Recognition of a Chloroflexota globin domain by a minibinder

The target is a globin domain-containing protein from Chloroflexota: MDKVLLKESFERISRQKEAFAATFYQRLQEKCPHLLPFFANVDIKRQQTSLMATLAVLVRGIEQGDDLSPIFRKLGRVHHERHIRAEHYPDFGSTLMETLAQFDPEWTREHREAWAAALDQCVRGMMESYDPGATVYRVQISGVRTRRDSLPVS

The starting design is a 66-residue minibinder: QRMSFADLILKLLELLDDPEAFRAFVEKNRDQVDGLDDDILDILYYLADNGDDDDDDLFYRFFFAN

The site is mostly helical, with nonpolar residues such as Val57, Ile71 and Leu75 among basic ones such as Lys17, Arg46, Arg60 and Lys74. At the start, binder Phe5 lies against target Val57, Arg60 and Gly61, while binder Asp37 and Asp39 form salt bridges with target Arg60 and Lys17. All structures and outcomes here are computed, not measured. Each design is made from, and compared with, the best so far, called the reference; every mutation is in the binder.

Mutating phenylalanine 59 to methionine and phenylalanine 64 to glutamine is predicted to be neutral. The binder shifts, and Met59 meets target Lys74 and Val78, where the ring had no lasting contact. Position 64 stays marginal, suggesting that neither ring contributes much.

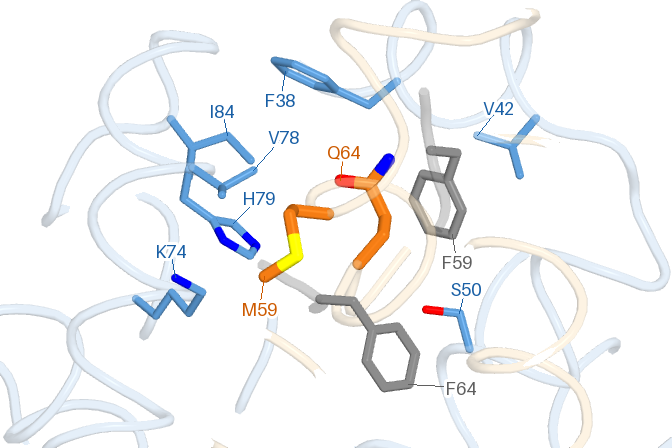
Phenylalanine 59 to methionine and phenylalanine 64 to glutamine near target Phe38, Lys74 and Val78, with old side chains gray, new ones orange and target residues blue. Each close-up shows one of several predicted models, with close polar atoms joined by dashes; only those that persist from model to model count as bonds in the text.

With aspartate 55 to tyrosine and arginine 61 to tryptophan, predicted binding is about unchanged. Both previously idle positions reach the target, Tyr55 at Arg82 and Trp61 at Leu75. Binder Phe63 loses Leu75, however, so one aromatic contact may simply replace another.

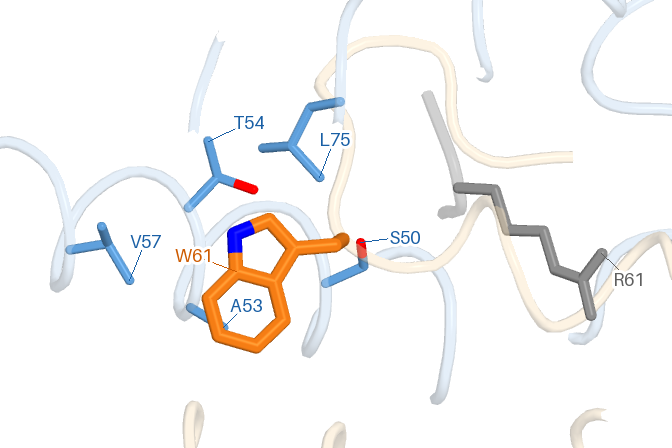
Arginine 61 to tryptophan beside target Thr54, Val57 and Leu75.

A design combining glutamate 14 to isoleucine, leucine 58 to arginine, tyrosine 60 to serine and arginine 61 to glycine scores level with the reference. Binder Ile14 rests on target Lys74, but binder Arg58 approaches the like-charged target Arg82, perhaps offsetting that gain. Positions 60 and 61 have little contact before or after.

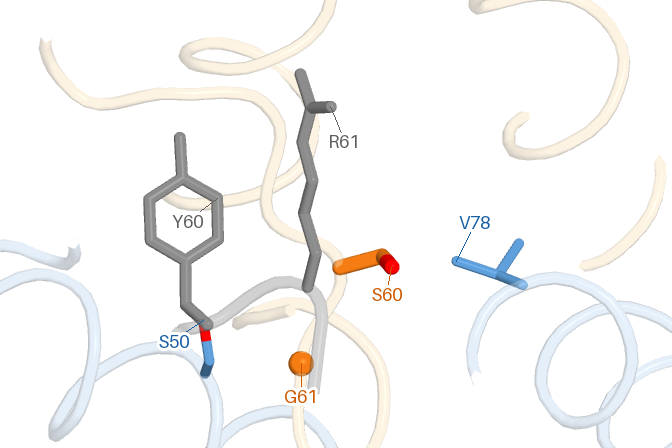
Tyrosine 60 to serine and arginine 61 to glycine, with target Ser50 and Val78.

Changing aspartate 37 to phenylalanine and aspartate 42 to glutamate is expected to hurt. The new ring touches target Phe10, Ala56 and Arg60, and Glu42 settles against target Thr49. Yet the salt bridge to Arg60 disappears, along with the backbone hydrogen bond to it from binder Gly35. Packing probably cannot replace the charge pairing.

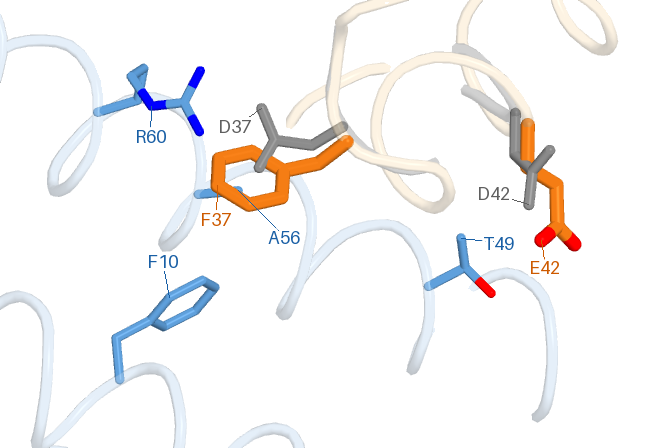
Aspartate 37 to phenylalanine and aspartate 42 to glutamate, with target Phe10, Thr49, Ala56 and Arg60.

Phenylalanine 59 to leucine with phenylalanine 64 to leucine leaves the prediction much as it was. In a shifted pose, Leu59 reaches target Lys74 and Val78 and Leu64 reaches target Phe38, while binder Phe63 leaves target Thr54. Contacts are rearranged without evident profit.

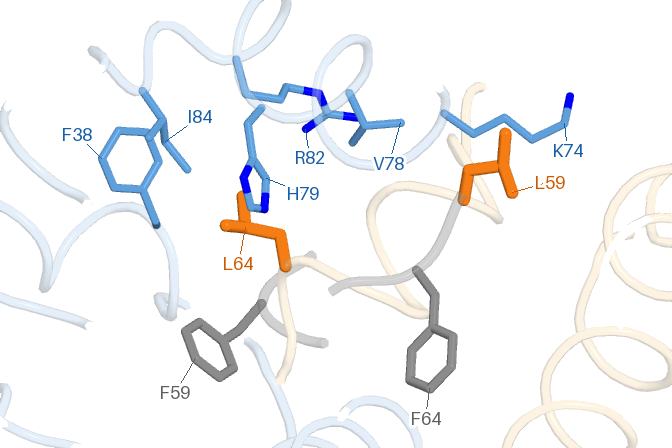
Phenylalanines 59 and 64 to leucine, with target Phe38, Lys74 and Val78.

The pairing of phenylalanine 59 to methionine and phenylalanine 62 to methionine is also predicted to be neutral. This time Met59 finds target Phe38, and Met62 only grazes the surface. Methionine 59 thus has different partners in different designs, hinting that the binder's fourth helix is loosely seated.

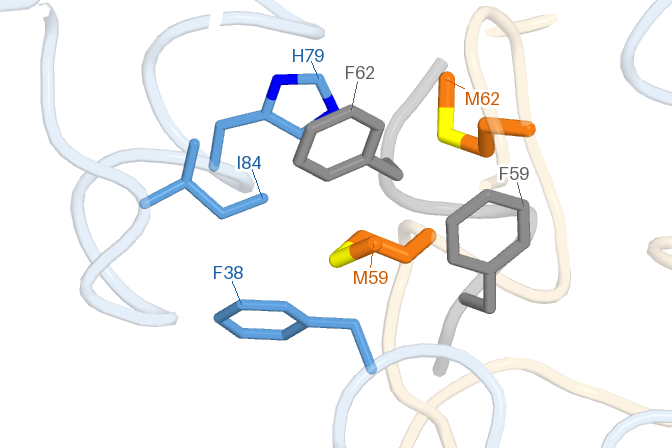
Phenylalanines 59 and 62 to methionine, with target Phe38, His79 and Ile84.

Predicted binding is weaker after glycine 35 to alanine, aspartate 37 to asparagine, aspartate 56 to valine and alanine 65 to glutamate. The pose moves, and Glu65 pairs with target Arg82 while Val56 stays clear. Ala35 loses the backbone hydrogen bond to target Arg60, and uncharged Asn37 loses the salt bridge. Again, losses at Arg60 are the likely cost.

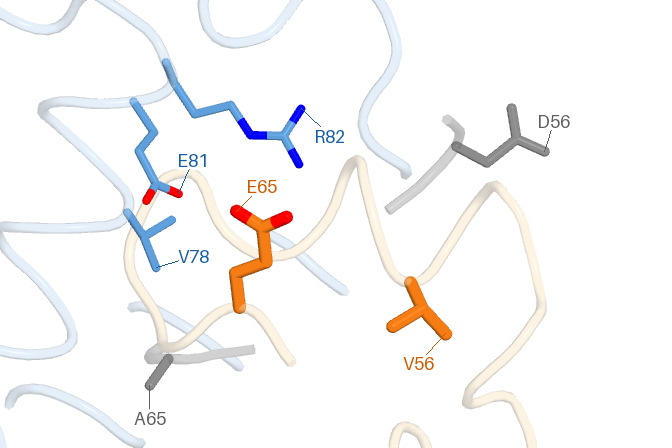
Aspartate 56 to valine and alanine 65 to glutamate, with target Val78, Glu81 and Arg82.

Leucine 10 to proline, together with aspartate 53 to glutamate, is predicted to be strongly deleterious. The binder cannot be placed reliably. Leu10 had rested on target Pro70 and Ile71, whereas Asp53 had no regular partner. Proline lacks the amide hydrogen needed within a helix, so disruption of the first helix is a plausible cause.

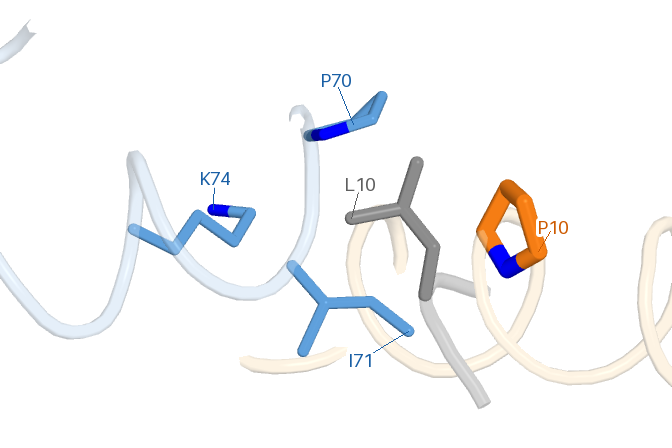
Leucine 10 to proline, overlaid on the earlier pose near target Pro70, Ile71 and Lys74.

Mutating isoleucine 43 to glutamine and phenylalanine 59 to tyrosine is predicted to be beneficial, and this design becomes the reference. Gln43 keeps the packing against target Thr49 and Ser50 and hydrogen-bonds to target Arg46, as binder Tyr46 ceases to. Binder Asp42 gains a salt bridge to the same arginine. Tyr59 lies on target Lys74 and Leu75 and hydrogen-bonds to the Ile71 backbone, which phenylalanine's side chain cannot do. Both mutations combine packing with a directional bond, and either may be responsible.

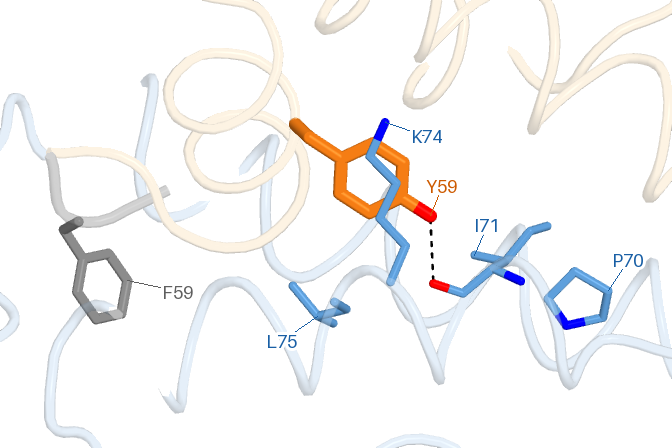
Phenylalanine 59 to tyrosine beside target Ile71, Lys74 and Leu75.

The combination of aspartate 55 to asparagine, aspartate 57 to glutamate, phenylalanine 64 to alanine and alanine 65 to glycine scores above the reference and replaces it. Asn55 hydrogen-bonds to target Lys74, previously just brushed, and Glu57 retains the salt bridge to target Arg82. Ala64 gives up packing on target Phe92, but the Gly65 backbone bonds to target Ser50, and binder Tyr60 to the backbone of target Phe38. Smaller residues may let this end settle, although no mutation is tested alone.

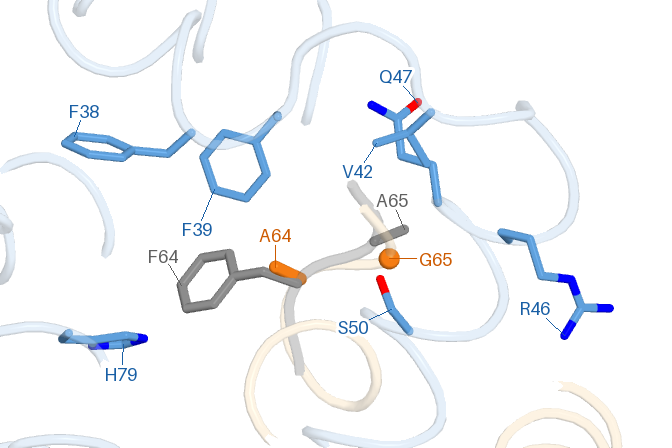
Phenylalanine 64 to alanine and alanine 65 to glycine, with target Phe38, Phe39 and Ser50.

Aspartate 56 to lysine with tyrosine 59 to glutamate gives weaker predicted binding. Lys56 exchanges a salt bridge with target Arg77 for one with Glu81, and Glu59 pairs with target Lys74. These charge matches apparently fail to repay the tyrosine's lost contacts with target Ile71 and Leu75. The hydrogen bonds from binder Asn55 and Tyr60 also disappear.

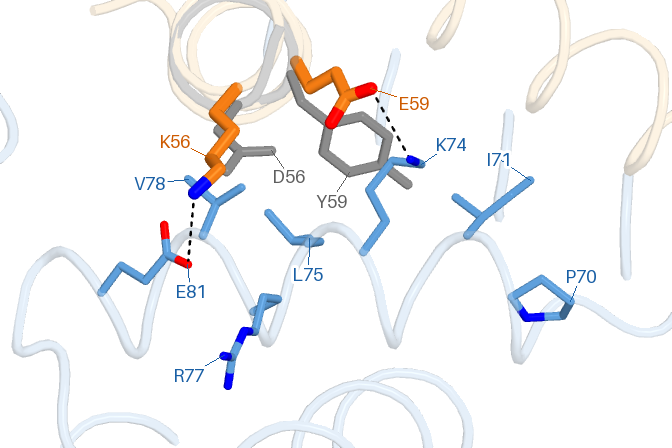
Aspartate 56 to lysine and tyrosine 59 to glutamate, with target Lys74, Leu75, Arg77 and Glu81.

Phenylalanine 5 to tyrosine plus aspartate 56 to asparagine is expected to make little difference. Tyr5 preserves the ring's contacts and adds target Gln64. Asn56 sheds both the attraction to target Arg77 and the repulsion from Glu81, which may cancel. The bond from binder Gly35 to target Arg60 goes without apparent penalty.

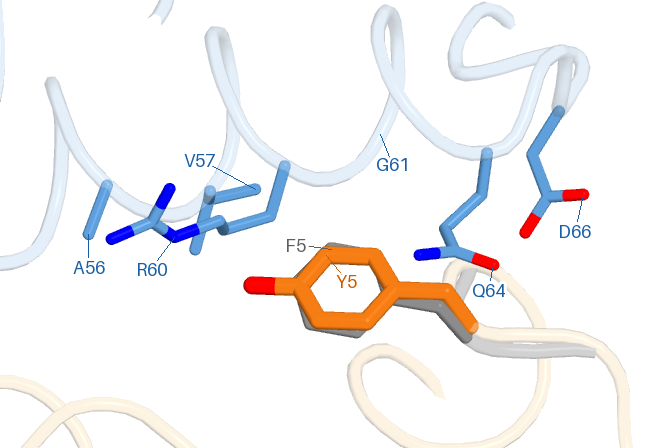
Phenylalanine 5 to tyrosine among target Val57, Arg60, Gly61 and Gln64.

A design carrying tyrosine 59 to isoleucine and arginine 61 to leucine scores below the reference. The binder repositions, with Leu61 against target Leu75 and its backbone bonded to target Thr54. Ile59 makes almost no contact, and binder Asn55 and Asp56 lose their links to target Lys74 and Arg77. The tyrosine may have been holding this helix in register.

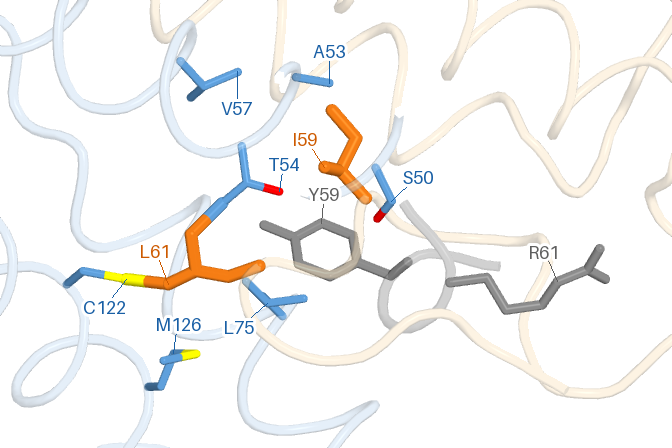
Tyrosine 59 to isoleucine and arginine 61 to leucine, with target Ser50, Thr54 and Leu75.

With phenylalanine 5 to histidine, leucine 36 to threonine, glutamate 57 to tyrosine and glycine 65 to proline, predicted binding is much weaker. No dependable complex emerges, so the cause is uncertain. Histidine is more polar than the ring that covered target Val57, tyrosine cannot form the salt bridge to target Arg82, and proline restricts a backbone that bonded to target Ser50.

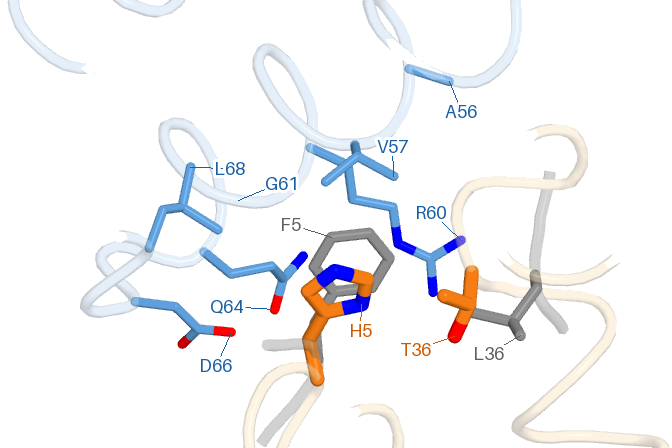
Phenylalanine 5 to histidine and leucine 36 to threonine, overlaid on the earlier pose near target Val57, Arg60 and Gly61.

Changing tyrosine 59 to tryptophan and phenylalanine 63 to asparagine is expected to hurt badly. The pose shifts, taking Trp59 away from target Ile71, Lys74 and Leu75 to Phe38, Phe39 and Val42. Asn63 abandons the packing on target Thr54 and Leu75. Losing both rings from Leu75 probably unseats the helix, despite the tryptophan's new contacts.

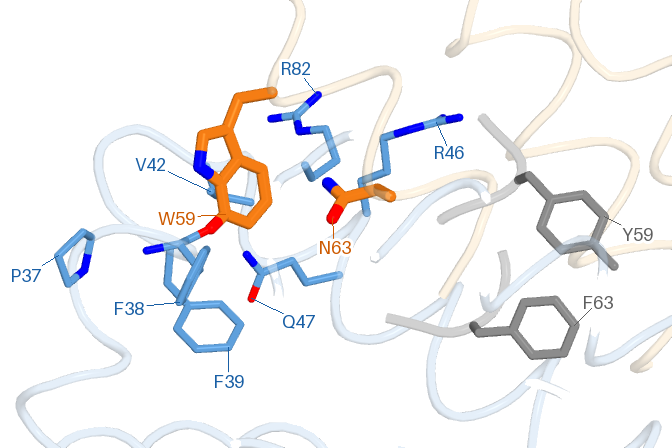
Tyrosine 59 to tryptophan and phenylalanine 63 to asparagine, with target Phe38, Phe39, Val42 and Gln47.

Together, leucine 10 to glutamine, valine 26 to alanine, glycine 35 to aspartate and alanine 64 to glutamine are predicted to be neutral. Gln10 still touches target Ile71, Asp35 keeps the backbone bond to target Arg60, and position 26 stays off the interface. Binder Gln64 gains target Phe39 and His79, while binder Asn66 loses target Val42. Tolerance of glutamine at position 10 supports a backbone explanation for the earlier proline result.

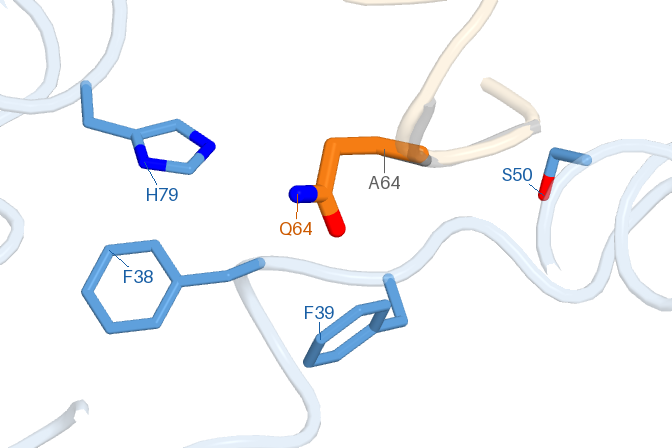
Alanine 64 to glutamine near target Phe38, Phe39 and His79.

Glycine 35 to arginine with asparagine 66 to glutamine scores about the same as the reference. Gln66 keeps the hydrogen bond to the target Phe38 backbone but not the packing on Phe39 and Val42. Arg35 loses the backbone bond to target Arg60. That bond seems dispensable, which points to binder Asp37 in the earlier losses at Arg60.

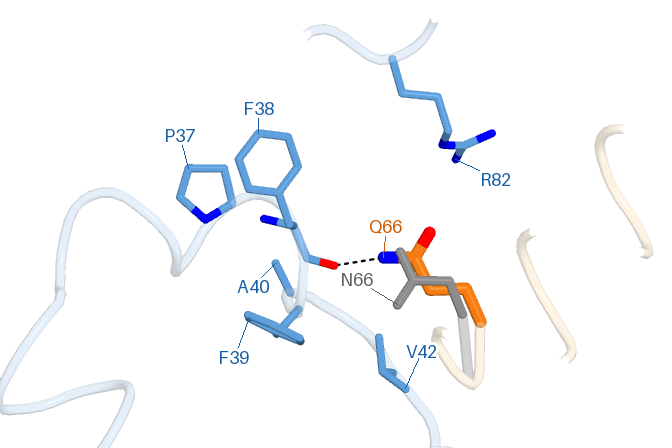
Asparagine 66 to glutamine beside target Phe38, Phe39 and Val42.

Mutating phenylalanine 5 to glutamine, glutamate 57 to methionine, tyrosine 60 to phenylalanine and alanine 64 to glycine is predicted to be highly deleterious. In the altered pose, Gln5 leaves target Val57, Arg60 and Gly61, touching only Gln64. Met57 forfeits the salt bridge to target Arg82, and binder Phe60 lacks the hydroxyl to bond to target Phe38. Gly64 remains peripheral. Several attachments go at once, so their costs cannot be separated.

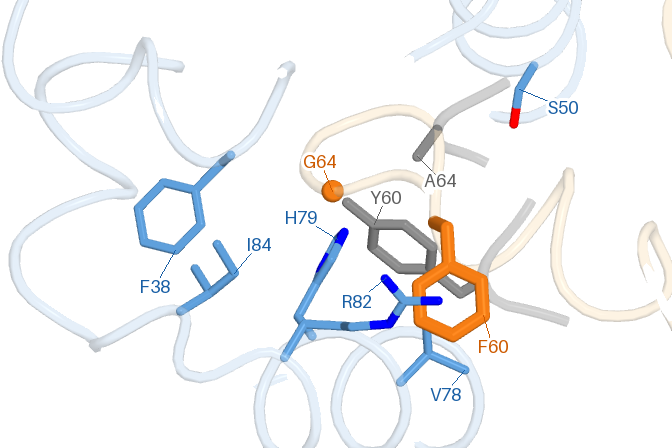
Tyrosine 60 to phenylalanine and alanine 64 to glycine, with target Phe38, Val78, His79 and Arg82.

The design with phenylalanine 5 to threonine, aspartate 37 to glutamate, tyrosine 59 to arginine and tyrosine 60 to alanine scores far below the reference. Its placement is too uncertain to reveal contacts. Glu37 conserves the charge, but the rings that covered target Val57, Leu75 and Val78 are gone, and Arg59 may be repelled by target Lys74.

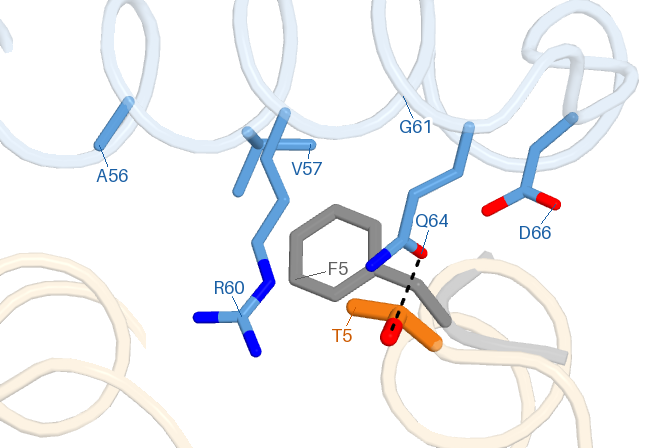
Phenylalanine 5 to threonine, with target Val57, Arg60 and Gly61.

The best design, predicted to bind more strongly than the start and with a confidently modelled interface, carries Gln43, Asn55, Glu57, Tyr59, Ala64 and Gly65: QRMSFADLILKLLELLDDPEAFRAFVEKNRDQVDGLDDDILDQLYYLADNGDDDNDELYYRFFAGN

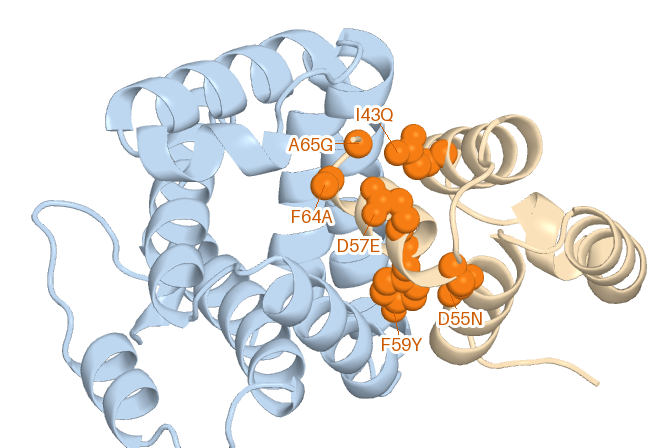
The final complex, with the target pale blue, the binder pale orange and side chains that differ from the start as orange spheres.

The predictions favor aromatic anchors supported by polar partners for the target's basic residues, though each preference is inferred from combined mutations. Binder position 5 appears to need phenylalanine or tyrosine over target Val57, Arg60 and Gly61. Position 59 does best with tyrosine, which packs against target Lys74 and Leu75 while bonding to the Ile71 backbone. Binder Phe63 shares Leu75, and binder Tyr60 bonds to target Phe38.

Around these rings, the favored arrangement has binder Asp37 facing target Arg60, binder Asp42 and Gln43 at target Arg46, binder Asn55 at target Lys74, and an acid at position 57 for target Arg82. Binder Asp39, paired with target Lys17, and Ile40, on target Val57, persist but are untested. Positions 35 and 64 accept varied side chains. The predictions argue against proline in the first helix, removing the charge at position 37, and trading the anchoring rings for small or polar residues, even when new contacts appear elsewhere.